# Pairing a minibinder with a beta-galactosidase subunit

A proline sits in a surface loop of the target, just ahead of a β-strand, with several lysines nearby. The site thus offers a nonpolar ring, a stretch of backbone for hydrogen bonding, and positive charge. The target is beta-galactosidase subunit beta from Bacteria candidate phyla, possibly a single domain of it, and the binder is a 93-residue minibinder.

Target sequence: MIFDYIKNMDKYKNLNPRFEKAFAFIQTADLENLPVGKHMIEGDDIYASVTKYKTKTEGYLEAHVKYIDIQLITKGIEQIGFFGLEDQEIRDHYDDEKDIAFYFGDCEHLILQPGLFAIFFPKDLHKPGISVYSPVEVKKIVVKVRV

Starting binder: MTLSEVLKFGLSIAEEFGLNENEFLNFLESQEDPELLYEDLEEFKKYLESKRKEGFKVKPEKGLSSKTKDGTSFEIYFEKNGKKRGEFEFELR

Here is the predicted structure of the unmutated complex.
């Protein structure tokens, strides 16, 4: 799992052959005006998912098998629970169409704010969209990179 | 703004950028909250204007309101120098 300032992002670009293009999108696009939906960056190998939602008090740890998550927000603040995937109890078995599984377990938390990013690899459980203090509106961009 | 006024705003975007007006209107009618719809349309318009300034042309080959595994979206293709250079699936909250 990676958690850092966007301005430091380039130091991680060698961890996956598609990160250079994914990071270039994040660094050059007008993210504040990027509309809700799915934006193809390089076919199905790299795309951005843009969502808007209100943070909540409960959630579940999730993991992906086919894609790495690069998560950032342009508005609001949220907690993301995280932990290494080992032998946690499965809540929902892997769904191949949605590329997601859900788990029970304890986790640590990070706080995502504009200017920060997190990278979750397939073995990084994460529980996003959790309120820091109270529910707030969030605009989130998740750049999905094929493993 | 009223829902009718926001839908007229959406149709003006479709006309300006050559989207299928009937299909775009049908897509927009899935959102009943005019304030949320206007906000999302305003972002969408700014995005299309930015793409046009970069030399992209909006080419909605079909401009369909179609269901995806996650819901209904409106597909848009971008062209530059006669080649497809990107695509976007516009979605409403």
């Amino acid at each position: 799992m990676i958690f850092d300032y966007i301005k430091n992002m380039d130091k991680y670009k060698n961890l996956n052959p598609r990160f250079e293009k994914a990071f270039a999108f994040i660094q050059t696009a007008d993210l504040e005006n990027l509309p809700v939906g799915k934006h193809m960056i390089e076919g199905d190998d790299i795309y951005a998912s843009v969502t808007k939602y209100k943070t909540k008090t409960e959630g579940y740890l999730e993991a992906h098998v086919k894609y790495i998550d690069i998560q950032l927000i342009t508005k609001g603040i949220e907690q993301i629970g995280f932990f290494g995937l080992e032998d946690q109890e499965i809540r929902d078995h892997y769904d191949d169409e949605k590329d997601i599984a859900f788990y029970f377990g304890d986790c640590e938390h990070l706080i995502l704010q504009p200017g920060l990013f997190a990278i979750f690899f397939p073995k990084d459980l994460h529980k996003p969209g959790i309120s820091v203090y109270s529910p707030v509106e969030v605009k989130k961009i998740v750049v999905k990179v094929r493993v | 703004m009223t829902l009718s006024e926001v839908l007229k705003f959406g149709l003006s975007i479709a006309e300006e950028f050559g989207l299928n007006e009937n299909e775009f209107l049908n897509f927009l009618e899935s959102q009943e909250d005019p304030e949320l719809l206007y906000e999302d349309l305003e972002e969408f318009k700014k995005y299309l204007e930015s793409k046009r300034k970069e030399g992209f042309k909006v080419k909605p080959e079909k401009g369909l309101s179609s269901k995806t595994k996650d819901g209904t979206s409106f597909e848009i293709y971008f062209e530059k120098n006669g080649k497809k250079r990107g695509e976007f699936e516009f979605e409403l909250r």

All structures and outcomes here come from computational prediction, and none has been confirmed by experiment.

In the starting model, the binder's strand 4 forms backbone hydrogen bonds with the target's Val36, Lys38 and Met40. The binder's helix 3 presents Tyr47 to the target's Pro35 and acidic side chains to its lysines. Each step alters the parent sequence, meaning the best design so far, and is judged against it. Substitutions always refer to the binder.

## Helix 3 and the neighbouring contacts

The first step, E43R, ranks far worse than the parent sequence. The binder's Glu43, on helix 3, forms salt bridges with the target's Lys52 and Lys139. Arginine puts a positive charge between those lysines, and the variant has no reliably predicted binding position. Attraction has probably turned into repulsion.

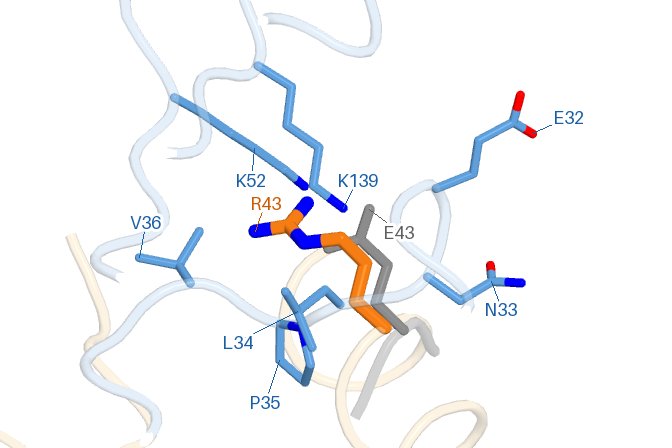
E43R near the target's Lys52 and Lys139, with the variant laid onto the parent's pose; the old side chain is gray, the new one orange and the target's residues blue. These views use one predicted model apiece and draw its polar contacts as dashes; only those that persist from model to model count as bonds in the text.

F44M/Y47Q/K69Y/E89Q comes out far behind in the prediction. In the parent sequence, Phe44 grazes the target's Pro35, and Tyr47 rests against the target's Leu34, Pro35 and His39. The binder's loop residue Lys69 hydrogen-bonds to the backbone of the target's Glu97, while Glu89 on strand 4 pairs with the target's Lys38. The variant's placement is uncertain. Removing aromatic rings beside the proline is a plausible cause, but the four effects cannot be separated.

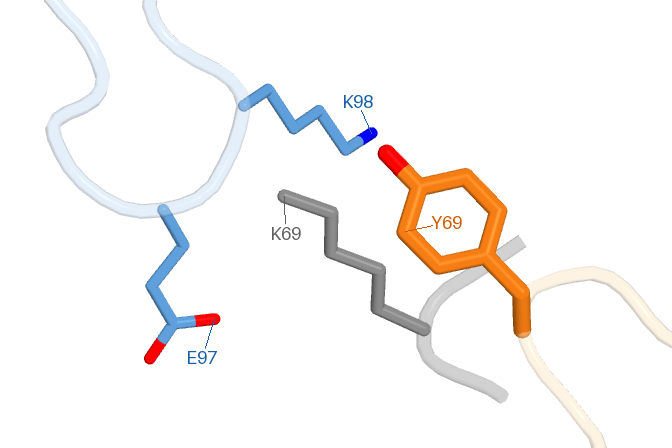
K69Y near the target's Glu97 and Lys98, with the variant overlaid on the parent's pose.

With E43N/F88Y/E91Y/R93M, computed binding goes down sharply. Asparagine cannot form the salt bridges of the binder's Glu43. Tyrosine adds a hydroxyl to Phe88, which lies along the target from Pro35 to His39. The other substitutions enlarge Glu91, beside the target's Val36 and Gly37, and remove the charge of Arg93, near the target's Lys52. Any relief from that like-charge pairing is not enough, and no dependable complex emerges.

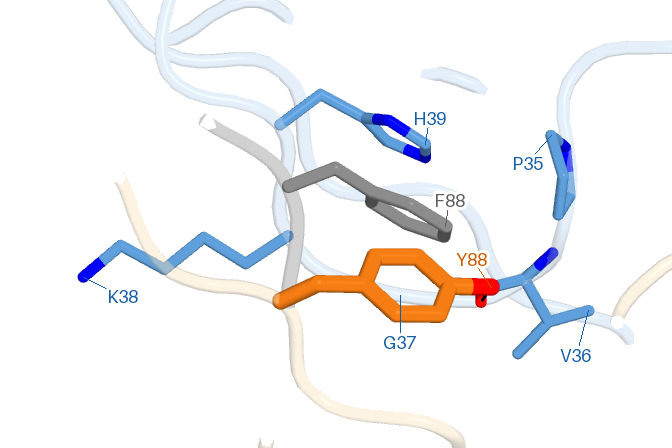
F88Y beside the target's Pro35, Val36, Gly37, Lys38 and His39.

## Strand 4

E91P is a much poorer predicted binder. The binder's Glu91 makes a backbone hydrogen bond with the target's Val36, at one end of the strand pairing. Proline has no amide hydrogen to donate, and its ring restricts the backbone. It probably disrupts the pairing, which would explain why the model cannot place this variant with confidence.

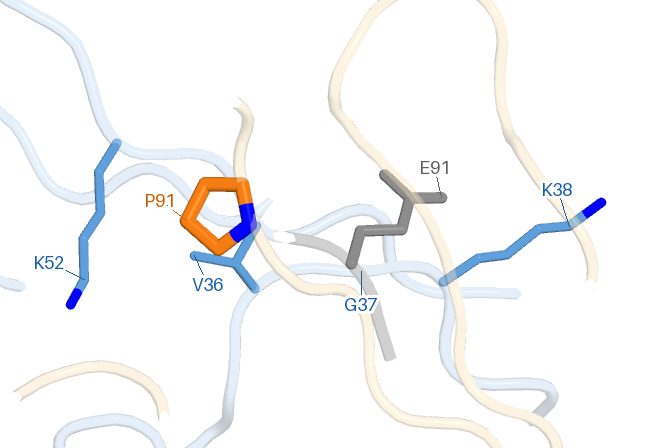
E91P near the target's Val36, Gly37 and Lys38, with the variant superimposed on the parent's pose.

E89R leaves predicted affinity about the same. The binder's Arg89 keeps the backbone hydrogen bond with the target's Lys38, although it brings a like charge close to that lysine. The glutamate's packing against the target's Lys38 and Met40 is gone, as is the contact between the binder's Phe90 and the target's Pro35. The preserved backbone pairing may be why these losses cost so little here. The starting design remains the parent sequence.

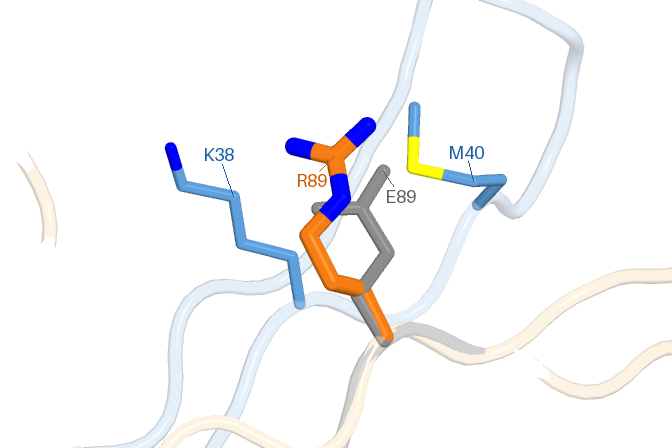
E89R beside the target's Lys38 and Met40.

The next step, E91I, comes out ahead in the prediction. The binder's Ile91 retains the backbone bond to the target's Val36 and the contact with Gly37, though it no longer nestles against Val36. Elsewhere, the binder's Glu39 gains a salt bridge with the target's Lys52, Phe90 trades the target's Pro35 for Val36, and Glu89 loses its packing against the target's Lys38 and Met40.

Isoleucine is branched at its β-carbon and favours an extended backbone, so it may steady the strand. That is an inference, since the contacts show both gains and losses. E91I is carried forward in the new parent sequence.

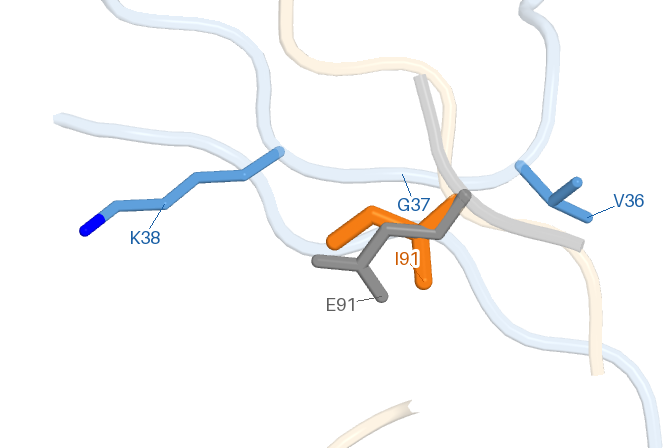
E91I beside the target's Val36, Gly37 and Lys38.

## Helix and strand around Pro35

For E39V/F44W/E89A/R93S, predicted affinity decreases steeply. Valine removes the newly formed salt bridge from the binder's Glu39 to the target's Lys52, and tryptophan demands more room where Phe44 meets the target's Pro35. Alanine shortens a residue in the paired strand. Serine gives up the contacts of the binder's Arg93, which now touches the target's Lys52 and forms a salt bridge with its Glu137. Lost charge pairs and crowding could both contribute, but there is no trustworthy pose to examine.

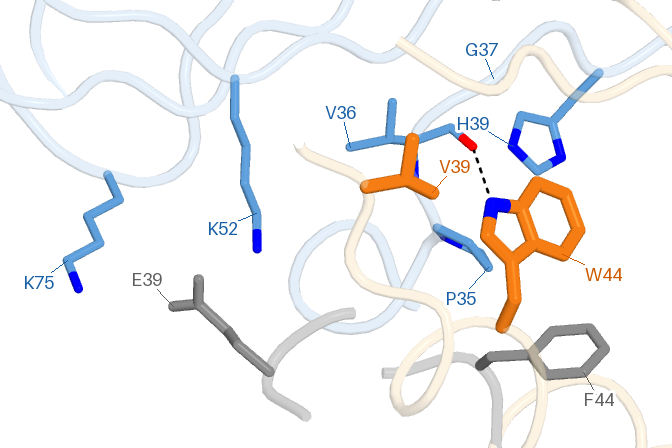
F44W and E39V with the target's Pro35, His39, Lys52 and Lys75.

K46H/K69Y/F90H/I91V also ranks much worse. In the parent sequence, Lys46 on helix 3 touches the target's Asn33, Lys69 only brushes the target's Glu97, and Phe90 leans on the target's Val36. Histidine at position 90 offers a more polar ring to that nonpolar neighbour, while valine trims Ile91 beside the target's Gly37. The complex becomes uncertain, and no single substitution can be blamed.

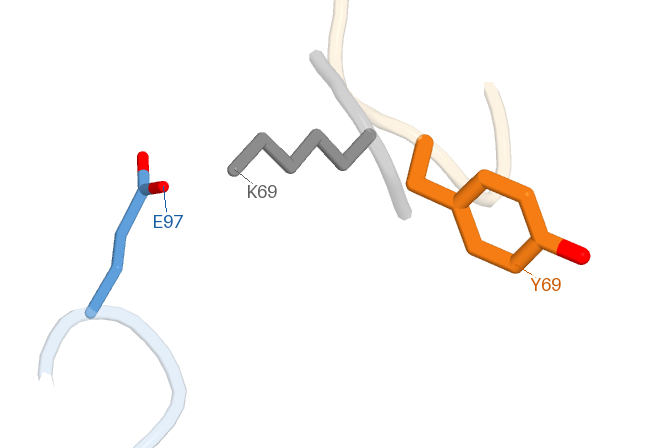
K69Y near the target's Glu97, with the variant placed on the parent's pose.

Computed binding falls a long way with D40W/Y47L/E87K/F90M. A bulky tryptophan replaces the binder's Asp40, which forms a salt bridge with the target's Lys52. The rings of Tyr47 and Phe90, which cover the target's Pro35 and Val36 respectively, give way to nonaromatic side chains. The charge also reverses at Glu87, the strand residue paired with the target's Met40. The model finds no convincing arrangement, perhaps because a charge pair and aromatic packing disappear together.

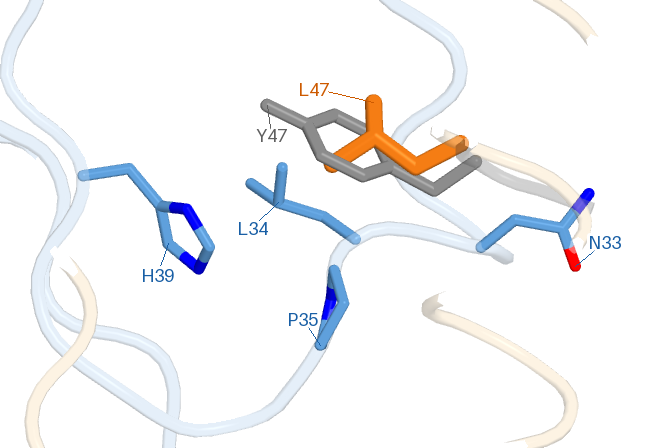
Y47L beside the target's Asn33, Leu34, Pro35 and His39.

F44L/Y47N/E87G/E89M comes out well behind the parent sequence in the prediction, by a wide margin. Both helix 3 rings that touch the target's Pro35 are replaced with smaller groups. On strand 4, the residues paired with the target's Met40 and Lys38 become glycine and methionine. Glycine's flexibility could loosen the strand while the helix loses packing surface, though the uncertain pose leaves this unresolved.

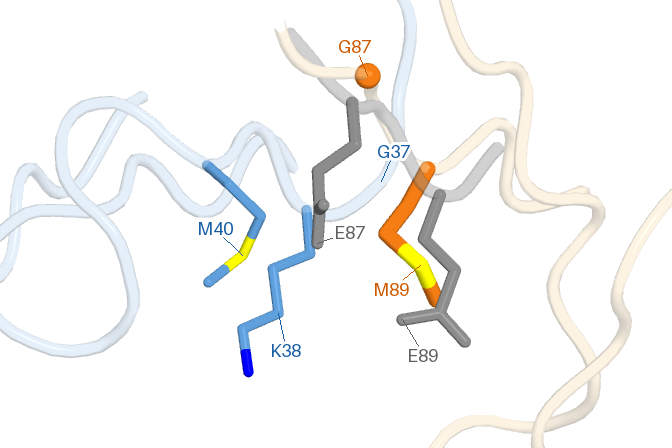
E89M and E87G near the target's Gly37, Lys38 and Met40, with the variant overlaid on the parent's pose.

D40N/K46V/E87K/F88L is a better predicted binder. The binder's Asn40 replaces the salt bridge to the target's Lys52 with a hydrogen bond and also touches the target's Val36. Val46 maintains contact with the target's Asn33, and Lys87 keeps both the backbone bond and the packing with the target's Met40. Leu88 covers less than phenylalanine did, touching only the target's Pro35 and His39.

Around them, the binder's Glu89 regains contact with the target's Lys38 and Phe90 with Pro35, while Arg93 leaves the target's Lys52. The smaller leucine may let its neighbours settle closer, but the gain belongs to the whole set. E87K was also part of a set that fared badly, which shows how little a group's result says about one member. All four substitutions join E91I in the parent sequence.

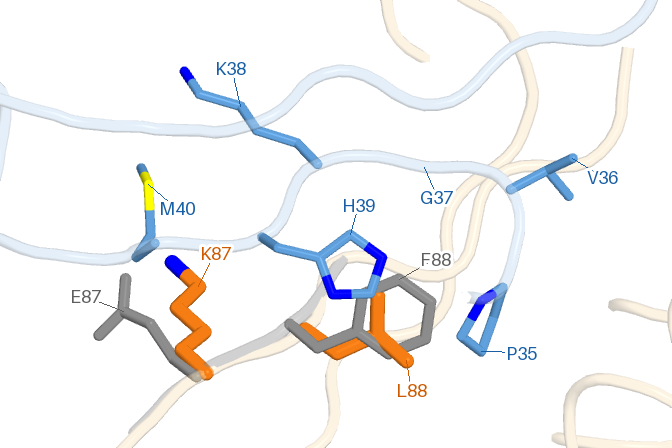
F88L and E87K along the target's strand and loop from Pro35 to Met40.

Y47H makes predicted affinity decrease markedly. The binder's His47 still touches the target's Pro35 and His39, and adds contact with Gly37 and a hydrogen bond to the backbone of Val36, but it loses Leu34. The whole binder shifts. Its Asp33 now forms a salt bridge with the target's Lys54, and its Leu36 meets the target's Lys52 and Tyr53.

Meanwhile, the binder's Glu39 loses the target's Lys75, Asn40 loses its hydrogen bond to Lys52, and Glu43 loses Asn33. The new contacts evidently do not compensate. This single substitution suggests that the larger tyrosine ring helps hold helix 3 in position.

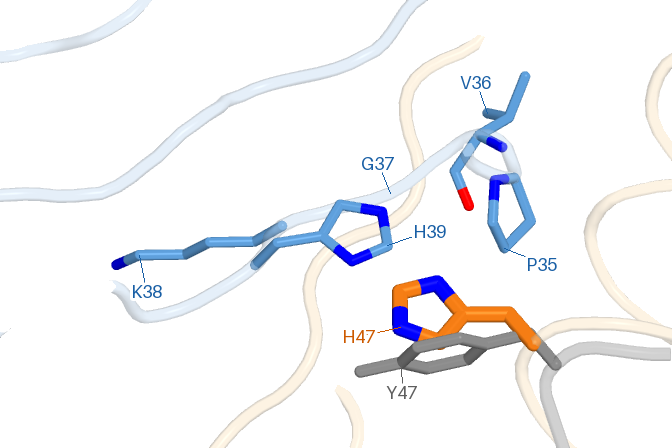
Y47H with the target's Pro35, Val36, Gly37 and His39, the old binder being laid onto the new pose.

## Helix 2 and strand 1

With E21K, computed binding is essentially unchanged. Position 21 lies on the binder's helix 2, and neither glutamate nor lysine keeps a lasting contact with the target. The charge reversal seems too remote to matter, and it is not retained.

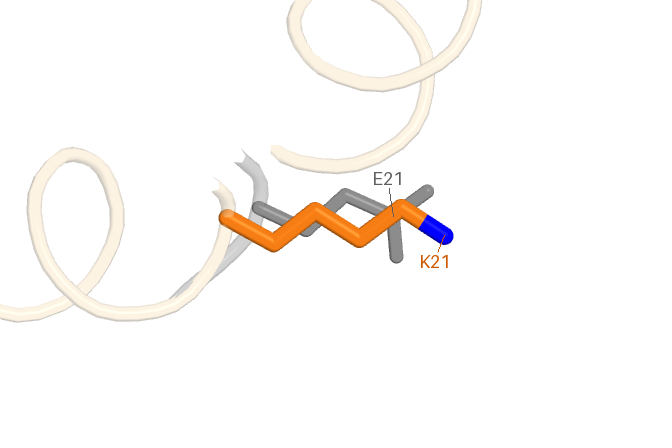
E21K, with no target residue close enough to be drawn.

N22E ranks about level with the parent sequence. This neighbouring helix 2 position likewise has no consistent partner on the target, before or after, so the added negative charge has no lysine to pair with. The parent sequence stays as it is.

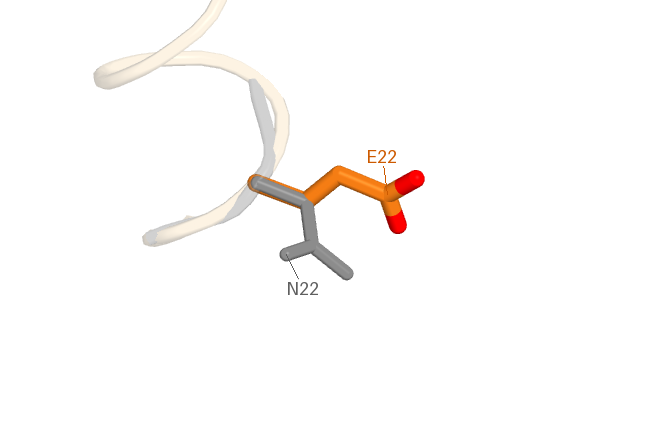
N22E, with no target residue near enough to appear.

K59V comes out behind in the prediction. Neither lysine nor valine at this position on the binder's strand 1 makes a steady target contact, so the contacts do not explain the result. An effect on the binder's own fold is possible.

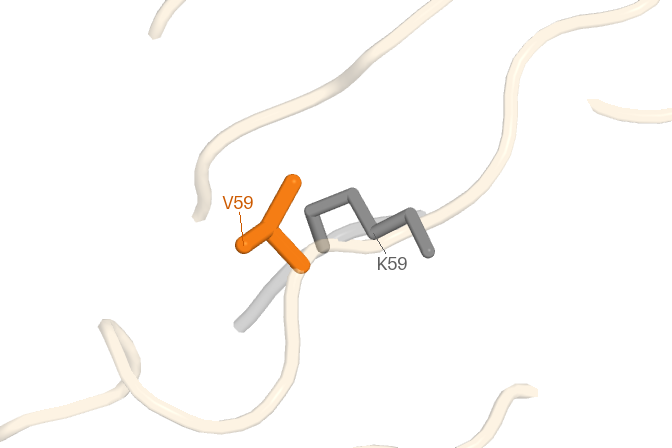
K59V, with no target residue within drawing range.

## The faces opposite Lys38 and Lys52

E89R, now applied to the current parent sequence, ranks worse. As before, the binder's Arg89 keeps its backbone bond to the target's Lys38, loses the packing against it, and brings like charges together. Repulsion may contribute, yet the same substitution was neutral in the starting design. Its cost apparently depends on the surrounding sequence, in a way these similar contacts do not reveal.

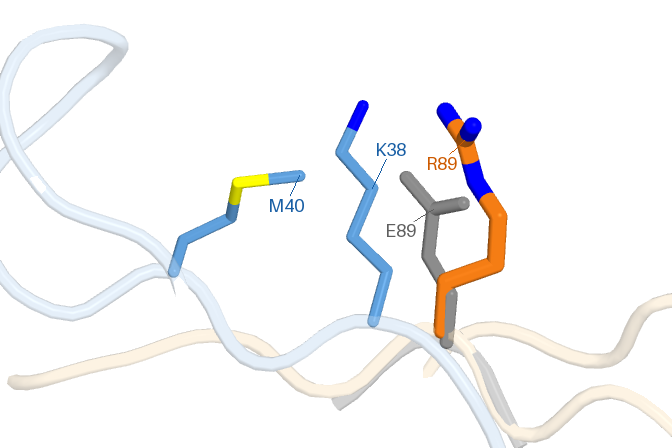
E89R next to the target's Lys38 and Met40.

E39D/Y47T/L88V/E89R is a far poorer predicted binder. Aspartate keeps the charge of the binder's Glu39 but has less reach toward the target's Lys52 and Lys75. Threonine and valine shrink Tyr47 and Leu88, which both contact the target's Pro35 and His39, and arginine again faces the target's Lys38. No reliable pose results. Thinner coverage of the proline would fit the Y47H result, although it is not isolated here.

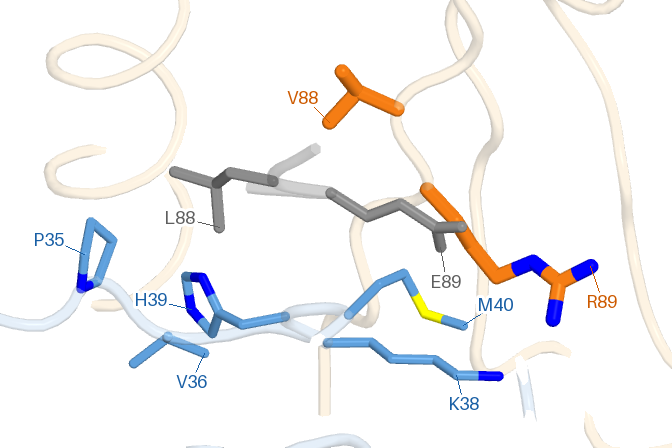
E89R and L88V with the target's Pro35, Lys38, His39 and Met40.

Under N40D/E43L/F44K/I91K, computed binding goes down greatly. Aspartate restores the starting residue at the binder's position 40, but leucine removes Glu43's salt bridges to the target's Lys52 and Lys139. Lysines replace Phe44, against the target's Pro35, and Ile91, against its Gly37. The binder's position becomes uncertain, plausibly because nonpolar contacts give way to positive charge at a site already rich in lysine.

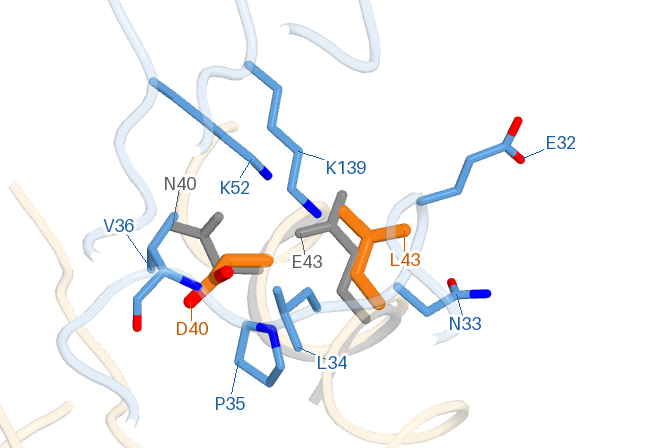
E43L and N40D near the target's Asn33, Val36, Lys52 and Lys139, with the variant superimposed on the parent's pose.

## What the site asks of a binder

The best design overall carries D40N/K46V/E87K/F88L/E91I. It ranks far better than the starting design, and its interface is predicted with confidence.

Final binder: MTLSEVLKFGLSIAEEFGLNENEFLNFLESQEDPELLYENLEEFKVYLESKRKEGFKVKPEKGLSSKTKDGTSFEIYFEKNGKKRGKLEFILR

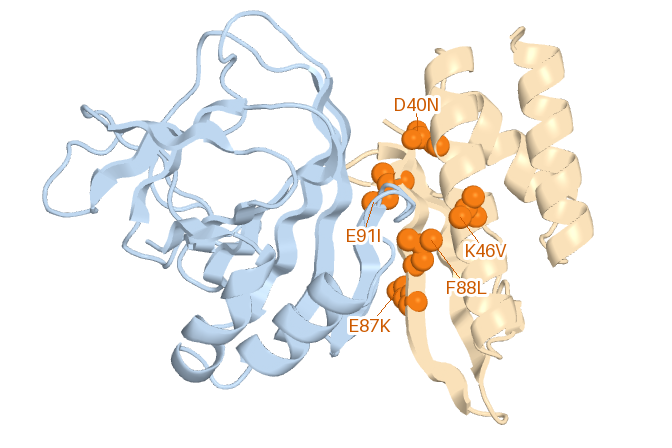
The whole final complex, with the target in pale blue, the binder in pale orange and side chains that differ from the start as orange spheres.

The predictions favor an unbroken strand pairing, in which binder positions 87, 89 and 91 hydrogen-bond to the backbones of the target's Met40, Lys38 and Val36. Position 87 accommodates either glutamate or lysine. At position 89, glutamate is a safer choice than arginine, and at position 91 isoleucine is preferred to glutamate, with proline to be avoided.

They also favor nonpolar cover for the target's Pro35, supplied by the binder's Phe44, Tyr47, Leu88 and Phe90. The evidence is clearest for Tyr47, which even histidine replaces poorly. The other positions were changed only in combinations, as was position 46, where valine touches the target's Asn33.

Finally, the predictions favor acidic or hydrogen-bonding side chains on helix 3 opposite the target's lysines. The binder's Glu43 pairs with Lys52 and Lys139, its Glu39 with Lys52 and Lys75, and its neutral Asn40 with Lys52. The changes most clearly disfavored are a positive charge at position 43, a smaller polar ring at position 47, and a proline at the end of the paired strand.